Mutating a minibinder against a Rhabditida helicase domain

The target is a helicase ATP-binding domain-containing protein from Rhabditida.

Target sequence: MIVPIIIQFLFEKTSKFFSRPMNLIAQAQSGTGKTATFVLTMLSRVVPSNKWPQCLCLAPTYELAMQIGQVVQKMSEFLPEIKIRYAVKGERMSRGEKIEEQIIIGTPGKMLDWVMKLRVIDPSKIICLVLDEADVMISQQGHQDQSIRLHKFRMIGVR

Starting binder: EPETAYVYLDANGNVVAVLVVFRNPDGSLRREAFPEARLEGDRLYAYVDRDGEYYEYTFRRAR

All structures and outcomes here are computed predictions about the interface, not measurements.

Does the binder mutation Tyr54Asp improve or worsen predicted binding? Neither; it looks neutral. The loop tyrosine lies against target Phe17, Arg20, Pro21 and Leu24. Aspartate keeps only Phe17, including their backbone hydrogen bond, so the ring seems dispensable. The starting design remains the current lead.

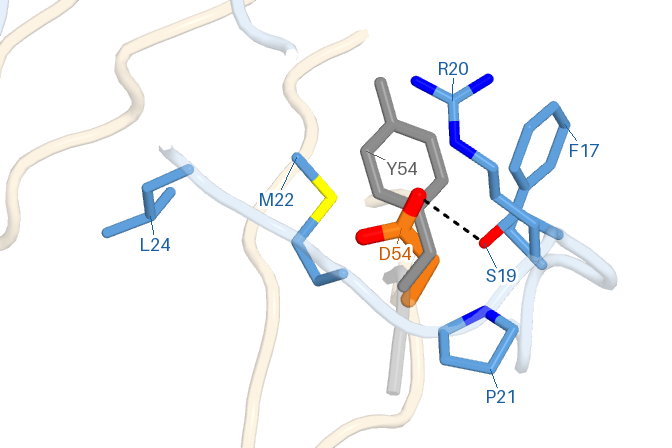
Tyr54Asp near target Phe17, Arg20, Pro21 and Leu24, with the old side chain gray, the new one orange and target residues blue. Only one of the repeated predictions is pictured each time, with dashes for its possible hydrogen bonds; some don't hold up in repeat predictions, and the text doesn't count them.

Is Thr4Arg with Arg31Glu something I'd regret ordering? Probably; predicted binding gets far worse, with no reliable placement of the binder. In the lead, Thr4 hydrogen-bonds to target Gln8, and Arg31 to the backbone of target Leu43 and Val46. Glutamate cannot donate such bonds, though either mutation could be responsible.

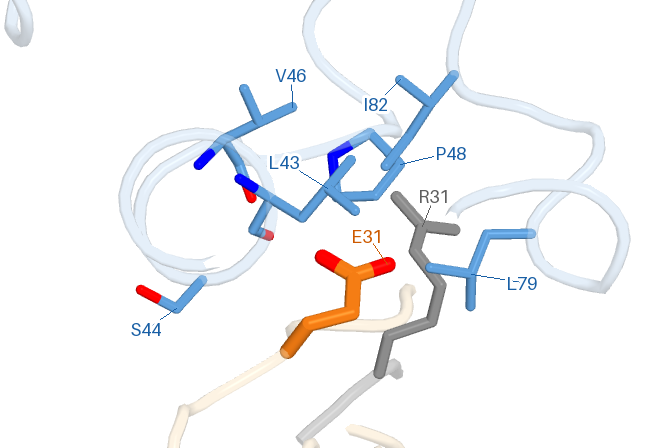
Arg31Glu near target Leu43, Val46 and Pro48.

Is Arg60Ala tolerated without loss of affinity? Yes, predicted affinity is about unchanged, and the lead stays. This strand position loses its salt bridge to target Glu12 but keeps its backbone bond to target Leu10, suggesting that strand pairing matters more than the charge.

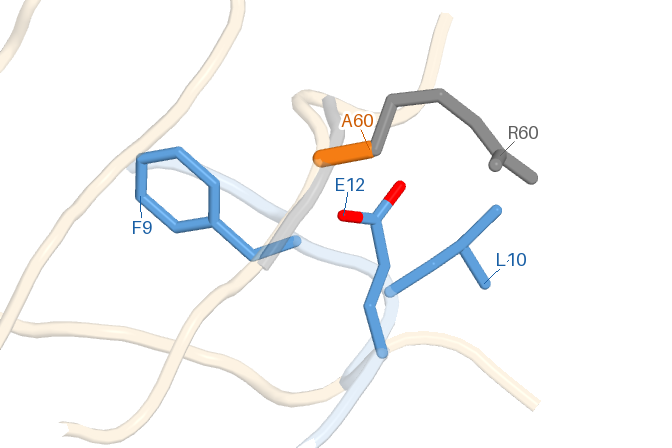
Arg60Ala beside target Leu10 and Glu12.

After Val7Tyr, Asp10Tyr and Tyr57Trp, does the binder attach better? No, it is predicted to attach far less well, and its position becomes uncertain. Val7 sits against target Ile5 and Ile7, Tyr57 against target Phe11 and Thr14, and Asp10 only grazes the target. Larger side chains may crowd the paired strands.

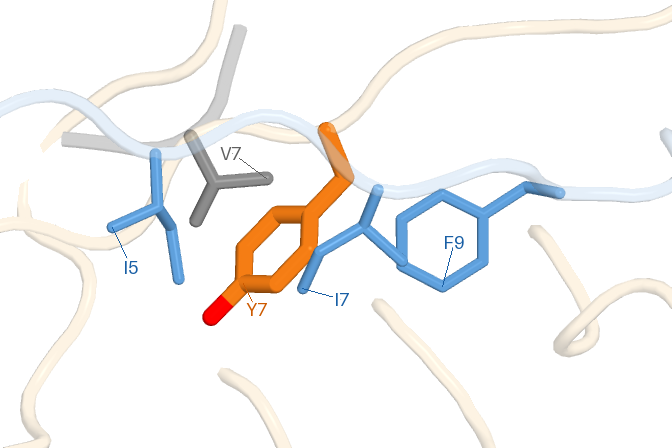
Val7Tyr, overlaid on the lead's pose, with target Ile5, Ile7 and Phe9.

Do Tyr6Leu and Tyr57Arg improve or worsen binding? Neither, in the prediction, so the lead stays. Leucine covers the same hydrophobic target residues as Tyr6: Ile6, Phe78 and Leu79. Arg57 loses target Thr14 but still meets target Phe11, perhaps through its long aliphatic stem.

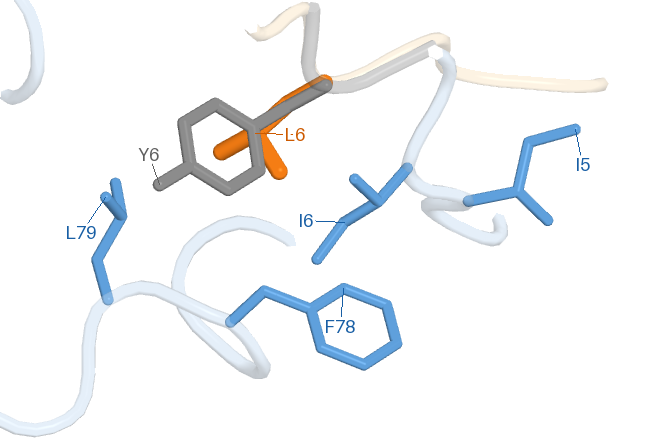
Tyr6Leu with target Ile6, Phe78 and Leu79.

Would I regret ordering Arg31Tyr, Tyr54Asp and Glu56Tyr? No, predicted binding improves, and this becomes the current lead. Tyr31 trades arginine's hydrogen bonds for contact with target Leu79 and Ile82, a hydrophobic patch suited to a ring. Asp54 now forms a salt bridge with target Arg20, and Tyr56 lies against target Ser15 and Phe17.

The binder's first strand also shifts register, with Glu3 pairing with target Phe11 instead of Phe9. Tyr54Asp was neutral alone, but no single mutation can be credited.

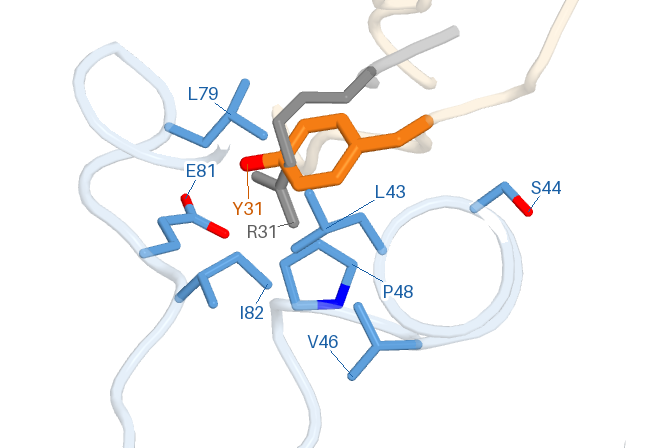
Arg31Tyr among target Pro48, Leu79 and Ile82.

Is Leu29Phe tolerated without loss of affinity? Yes, and predicted affinity even improves, so it joins the lead. Leucine only brushes target Pro48, whereas phenylalanine reaches target Pro80 and Glu81. The longer, flat side chain probably covers more of this loop, and aromatic rings sit well against proline.

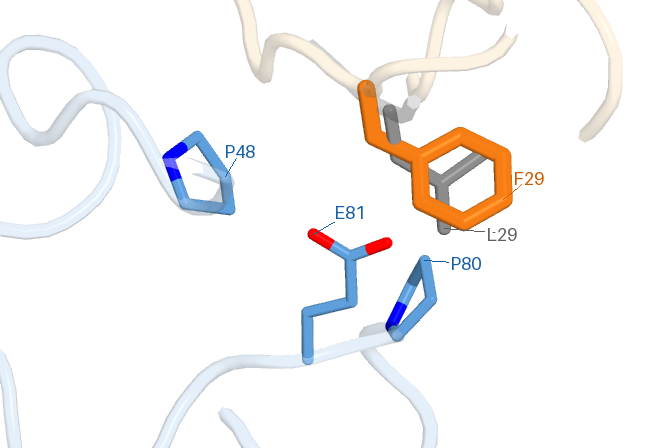
Leu29Phe with target Pro48, Pro80 and Glu81.

With Glu1Asp, Leu9Ala and Val16Glu, does the binder attach better? No, predicted attachment is far weaker, and no dependable complex emerges. Glu1 touches target Phe11, Leu9 touches target Ile7, and Val16 is marginal. Alanine may leave a hydrophobic gap, while Glu16 may put a charge where it lacks a partner.

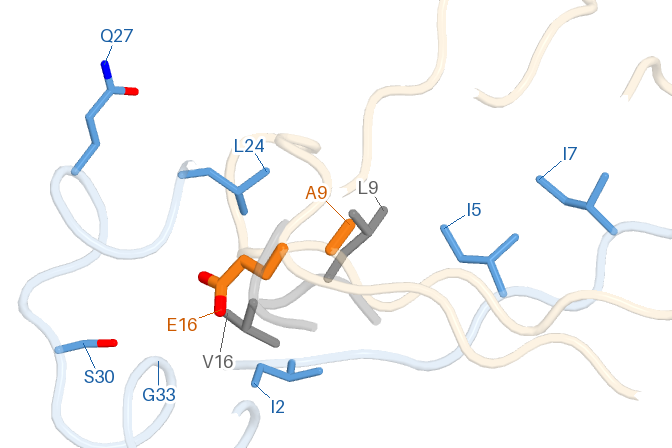
Leu9Ala and Val16Glu with target Ile5, Ile7 and Gln27.

Do Glu1Leu, Leu39Glu and Tyr56Ile improve or worsen binding? They worsen it greatly in the model, leaving the binding mode unresolved. In the lead, these positions contact target Phe11, Phe9 and Phe17, respectively. A charge against Phe9 is a plausible cause, though not an isolated one.

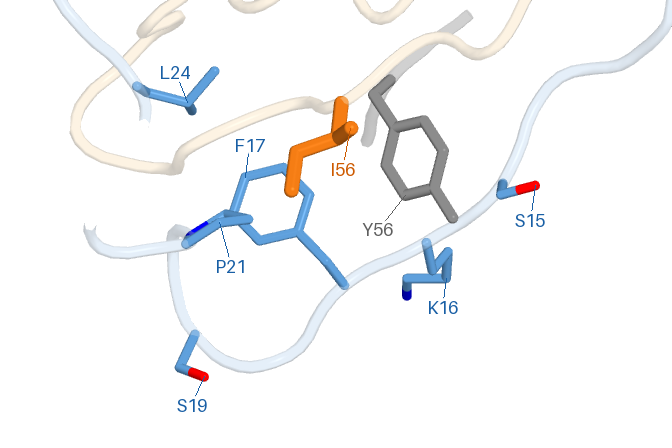
Tyr56Ile, overlaid on the lead's pose, near target Ser15 and Phe17.

Is Asp10Asn something I'd regret ordering? Probably; predicted binding gets far worse. Both loop residues only skim target Ile5 and Thr32. Elsewhere, binder Tyr6 loses its hydrogen bond to target Phe78, and binder Leu19 and Tyr31 leave target Leu43. The local contacts do not explain so large a drop.

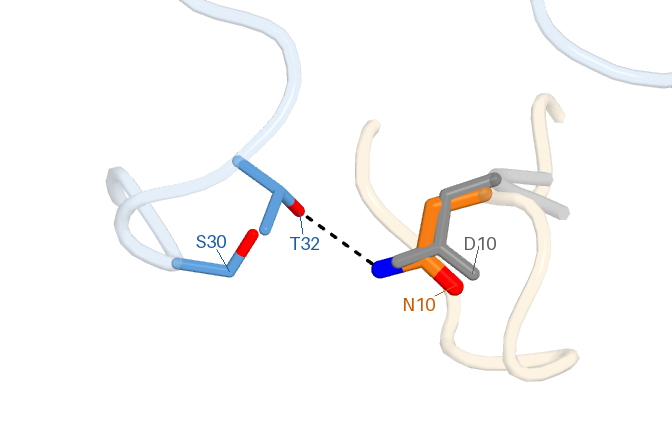
Asp10Asn near target Ser30 and Thr32.

Are Ala5Thr, Ser28Asp and Asp42Glu tolerated? No, predicted affinity falls sharply, and the binder cannot be placed with confidence. Ala5 pairs through its backbone with target Phe9, while the other two are peripheral. A branched threonine might not fit there, but the cause is unclear.

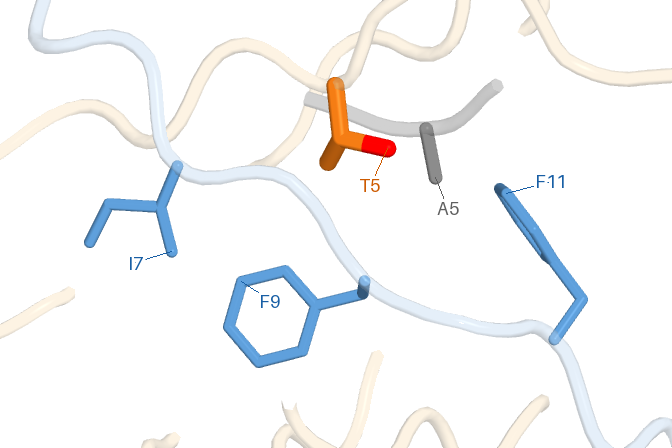
Ala5Thr with target Ile7, Phe9 and Phe11.

After Asp10Asn with Arg60Ala, does the binder attach better? No, it is predicted to attach far less well. Asn10 makes no consistent target contact, while Ala60 keeps the backbone bond to target Leu10. Since Asp10Asn alone does similar harm, it is the likelier cause; aspartate may help shape the binder's own loop.

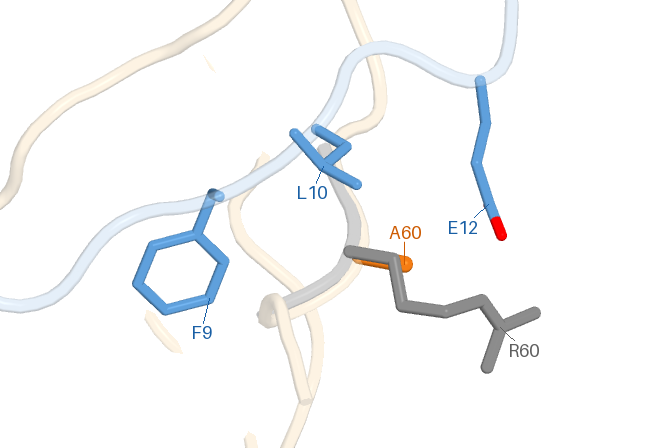
Arg60Ala next to target Phe9, Leu10 and Glu12.

Do Ala37Asn and Arg60Ala improve or worsen binding? They worsen it, as modelled. Like the alanine it replaces, Asn37 makes only glancing contact around target Leu24. Ala60 still pairs with target Leu10, and binder Thr58 loses side-chain contact with target Glu12. These small shifts give no clear explanation.

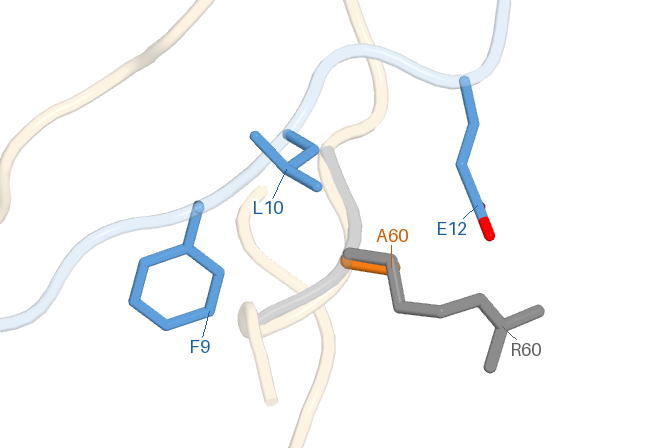
Arg60Ala with target Leu10 and Glu12.

Would I regret ordering Glu3Lys? Probably; predicted binding gets worse. The backbone bond to target Phe11 survives, but binder Tyr31 loses target Leu43 and Val46, and binder Ala33 loses target Leu40. The charge reversal may act indirectly, by shifting how the binder sits.

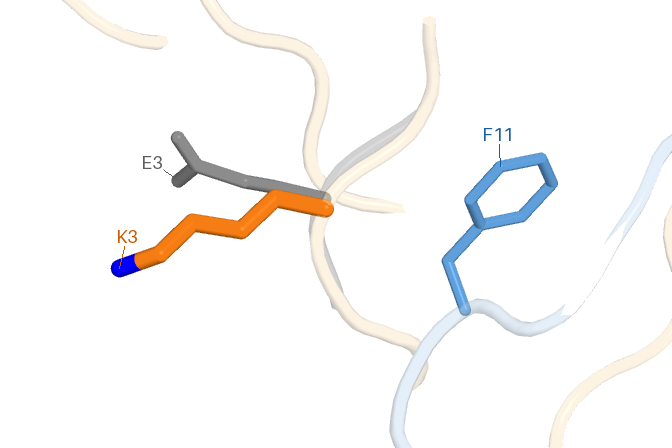
Glu3Lys beside target Phe11.

Are Tyr6Ser and Ala37Asn tolerated? Yes, and predicted affinity improves greatly, making this the current lead. Serine gives up tyrosine's hydrogen bonds to target Gln8 and Phe78 and most of its hydrophobic contact. Asn37 now forms a backbone hydrogen bond with target Ile25, while binder Tyr8 gains target Leu40 and binder Leu9 gains target Ile5.

Removing the ring may let the binder settle differently. Asn37 lacks that bond when combined with Arg60Ala, so context seems to matter, and neither mutation is tested alone.

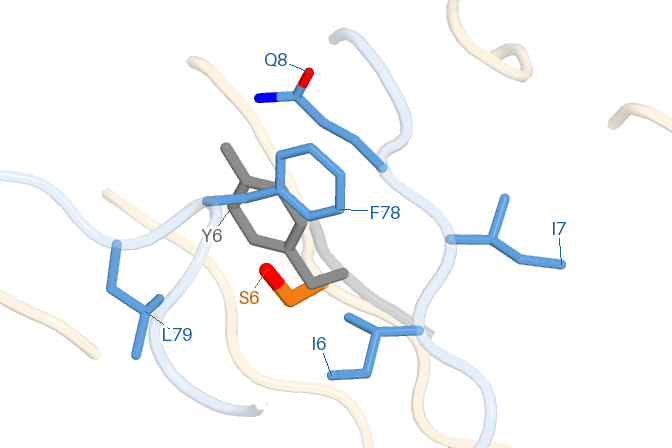
Tyr6Ser near target Ile6, Gln8, Phe78 and Leu79.

With Val21Glu, Arg30Glu and Ala33Ser, does the binder attach better? No, predicted attachment is far poorer, with no convincing arrangement of the chains. Val21 rests on target Pro80, while the other two hardly reach the target. Added negative charge may suit this region badly, given target Glu81 beside that proline.

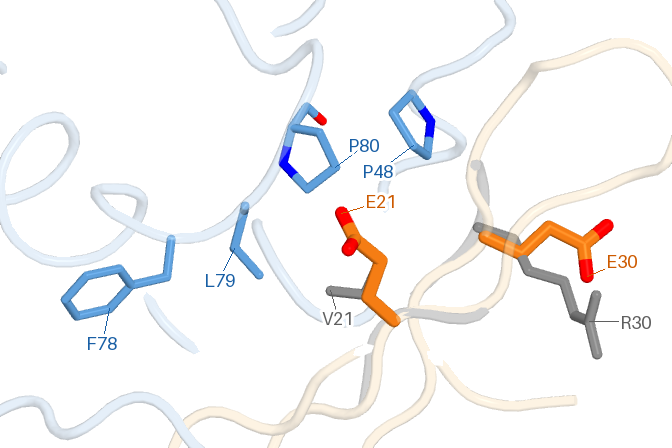
Val21Glu and Arg30Glu, overlaid on the lead's pose, near target Pro48 and Pro80.

Do Arg30Leu and Leu39Gln improve or worsen binding? They worsen it in the prediction. Position 30 stays on the fringe near target Pro48, and Gln39 still touches target Phe9. A polar amide is probably a poorer partner than leucine for that ring, though Arg30Leu may contribute.

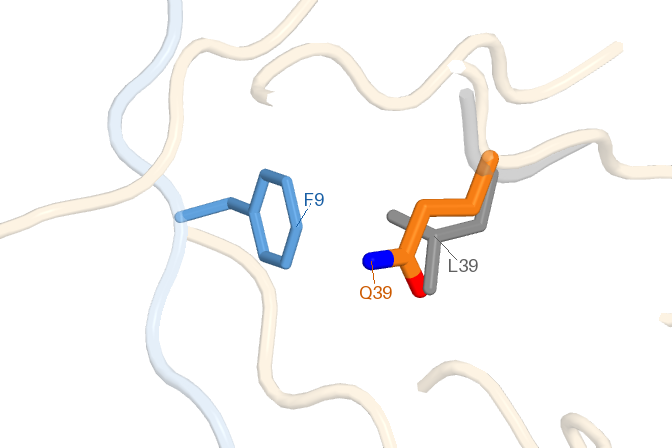
Leu39Gln against target Phe9.

Is Leu9Val with Arg38Lys something I'd regret ordering? Probably; predicted binding gets far worse, and the model finds no trustworthy fit. Leu9 nestles against target Ile5 and Ile7, whereas Arg38 makes little contact. As with alanine, a shorter side chain at 9 may fall short of the isoleucines, although neither is tested alone.

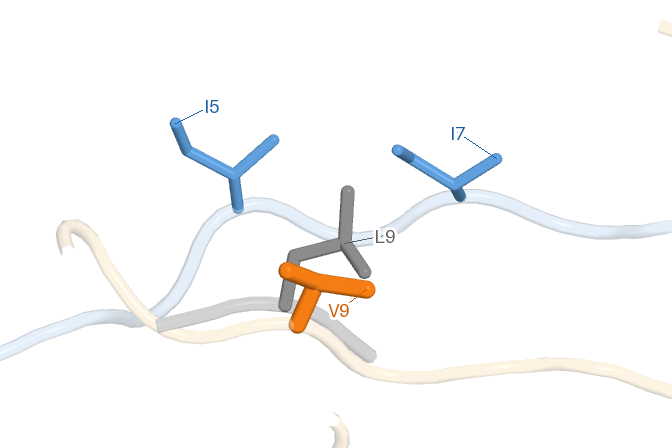
Leu9Val with target Ile5 and Ile7.

Are Tyr55Lys, Phe59His and Ala62Lys tolerated? No, much of the predicted affinity is lost, along with any well-defined docking. Tyr55 lies along target Thr14 and Lys16, Phe59 covers target Phe9, Leu10 and Phe11, and Ala62 pairs with target Gln8. Lysine may repel target Lys16, and histidine is a more polar partner for the hydrophobic stretch.

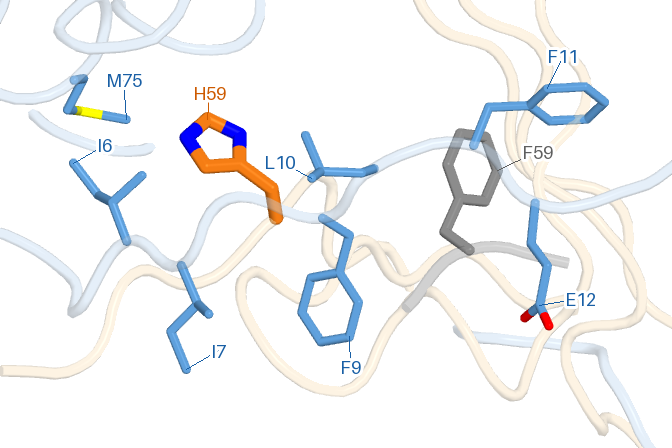
Phe59His, overlaid on the lead's pose, with target Phe9, Leu10 and Phe11.

The best design overall carries Tyr6Ser, Leu29Phe, Arg31Tyr, Ala37Asn, Tyr54Asp and Glu56Tyr. It is predicted to bind far better than the start, with a confidently modelled interface.

Final binder: EPETASVYLDANGNVVAVLVVFRNPDGSFRYEAFPENRLEGDRLYAYVDRDGEDYYYTFRRAR

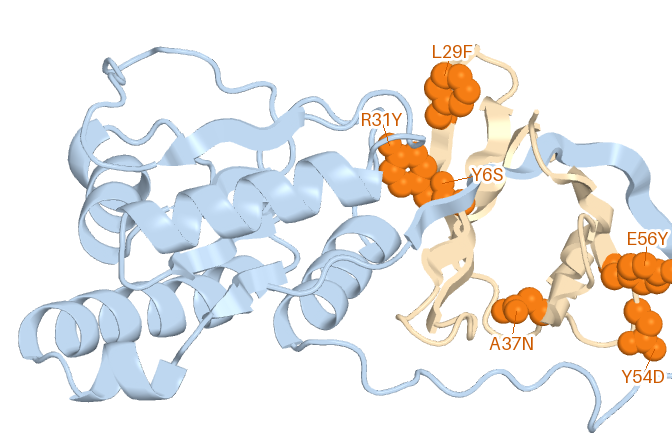
The whole final complex, with the target pale blue, the binder pale orange and side chains that differ from the start as orange spheres.

The predictions favor a binder that pairs backbones with the target's extended stretch from Ile5 to Phe17, using binder positions 3, 5, 7 and 9 and the segment from 54 to 62. Hydrophobic binder residues Val7, Leu9, Leu39, Leu44 and Phe59 cover target Ile5, Ile7, Phe9 and Phe11, while binder Tyr8 reaches target Leu40 and Met75.

They also favor aromatic rings at binder positions 29 and 31, against the target loop around Pro80. The best design has tyrosine at 56 against target Phe17, aspartate at 54 facing target Arg20, and a small serine at 6 together with asparagine at 37, though these gains come only in combinations.

The predictions favor keeping binder Glu3 and Asp10, which losses follow replacing even though their side chains show little direct role. On the less certain evidence of grouped mutations, they argue against enlarging binder positions 5 and 7, shortening Leu9, or putting polar or charged side chains at 21, 39 and 59.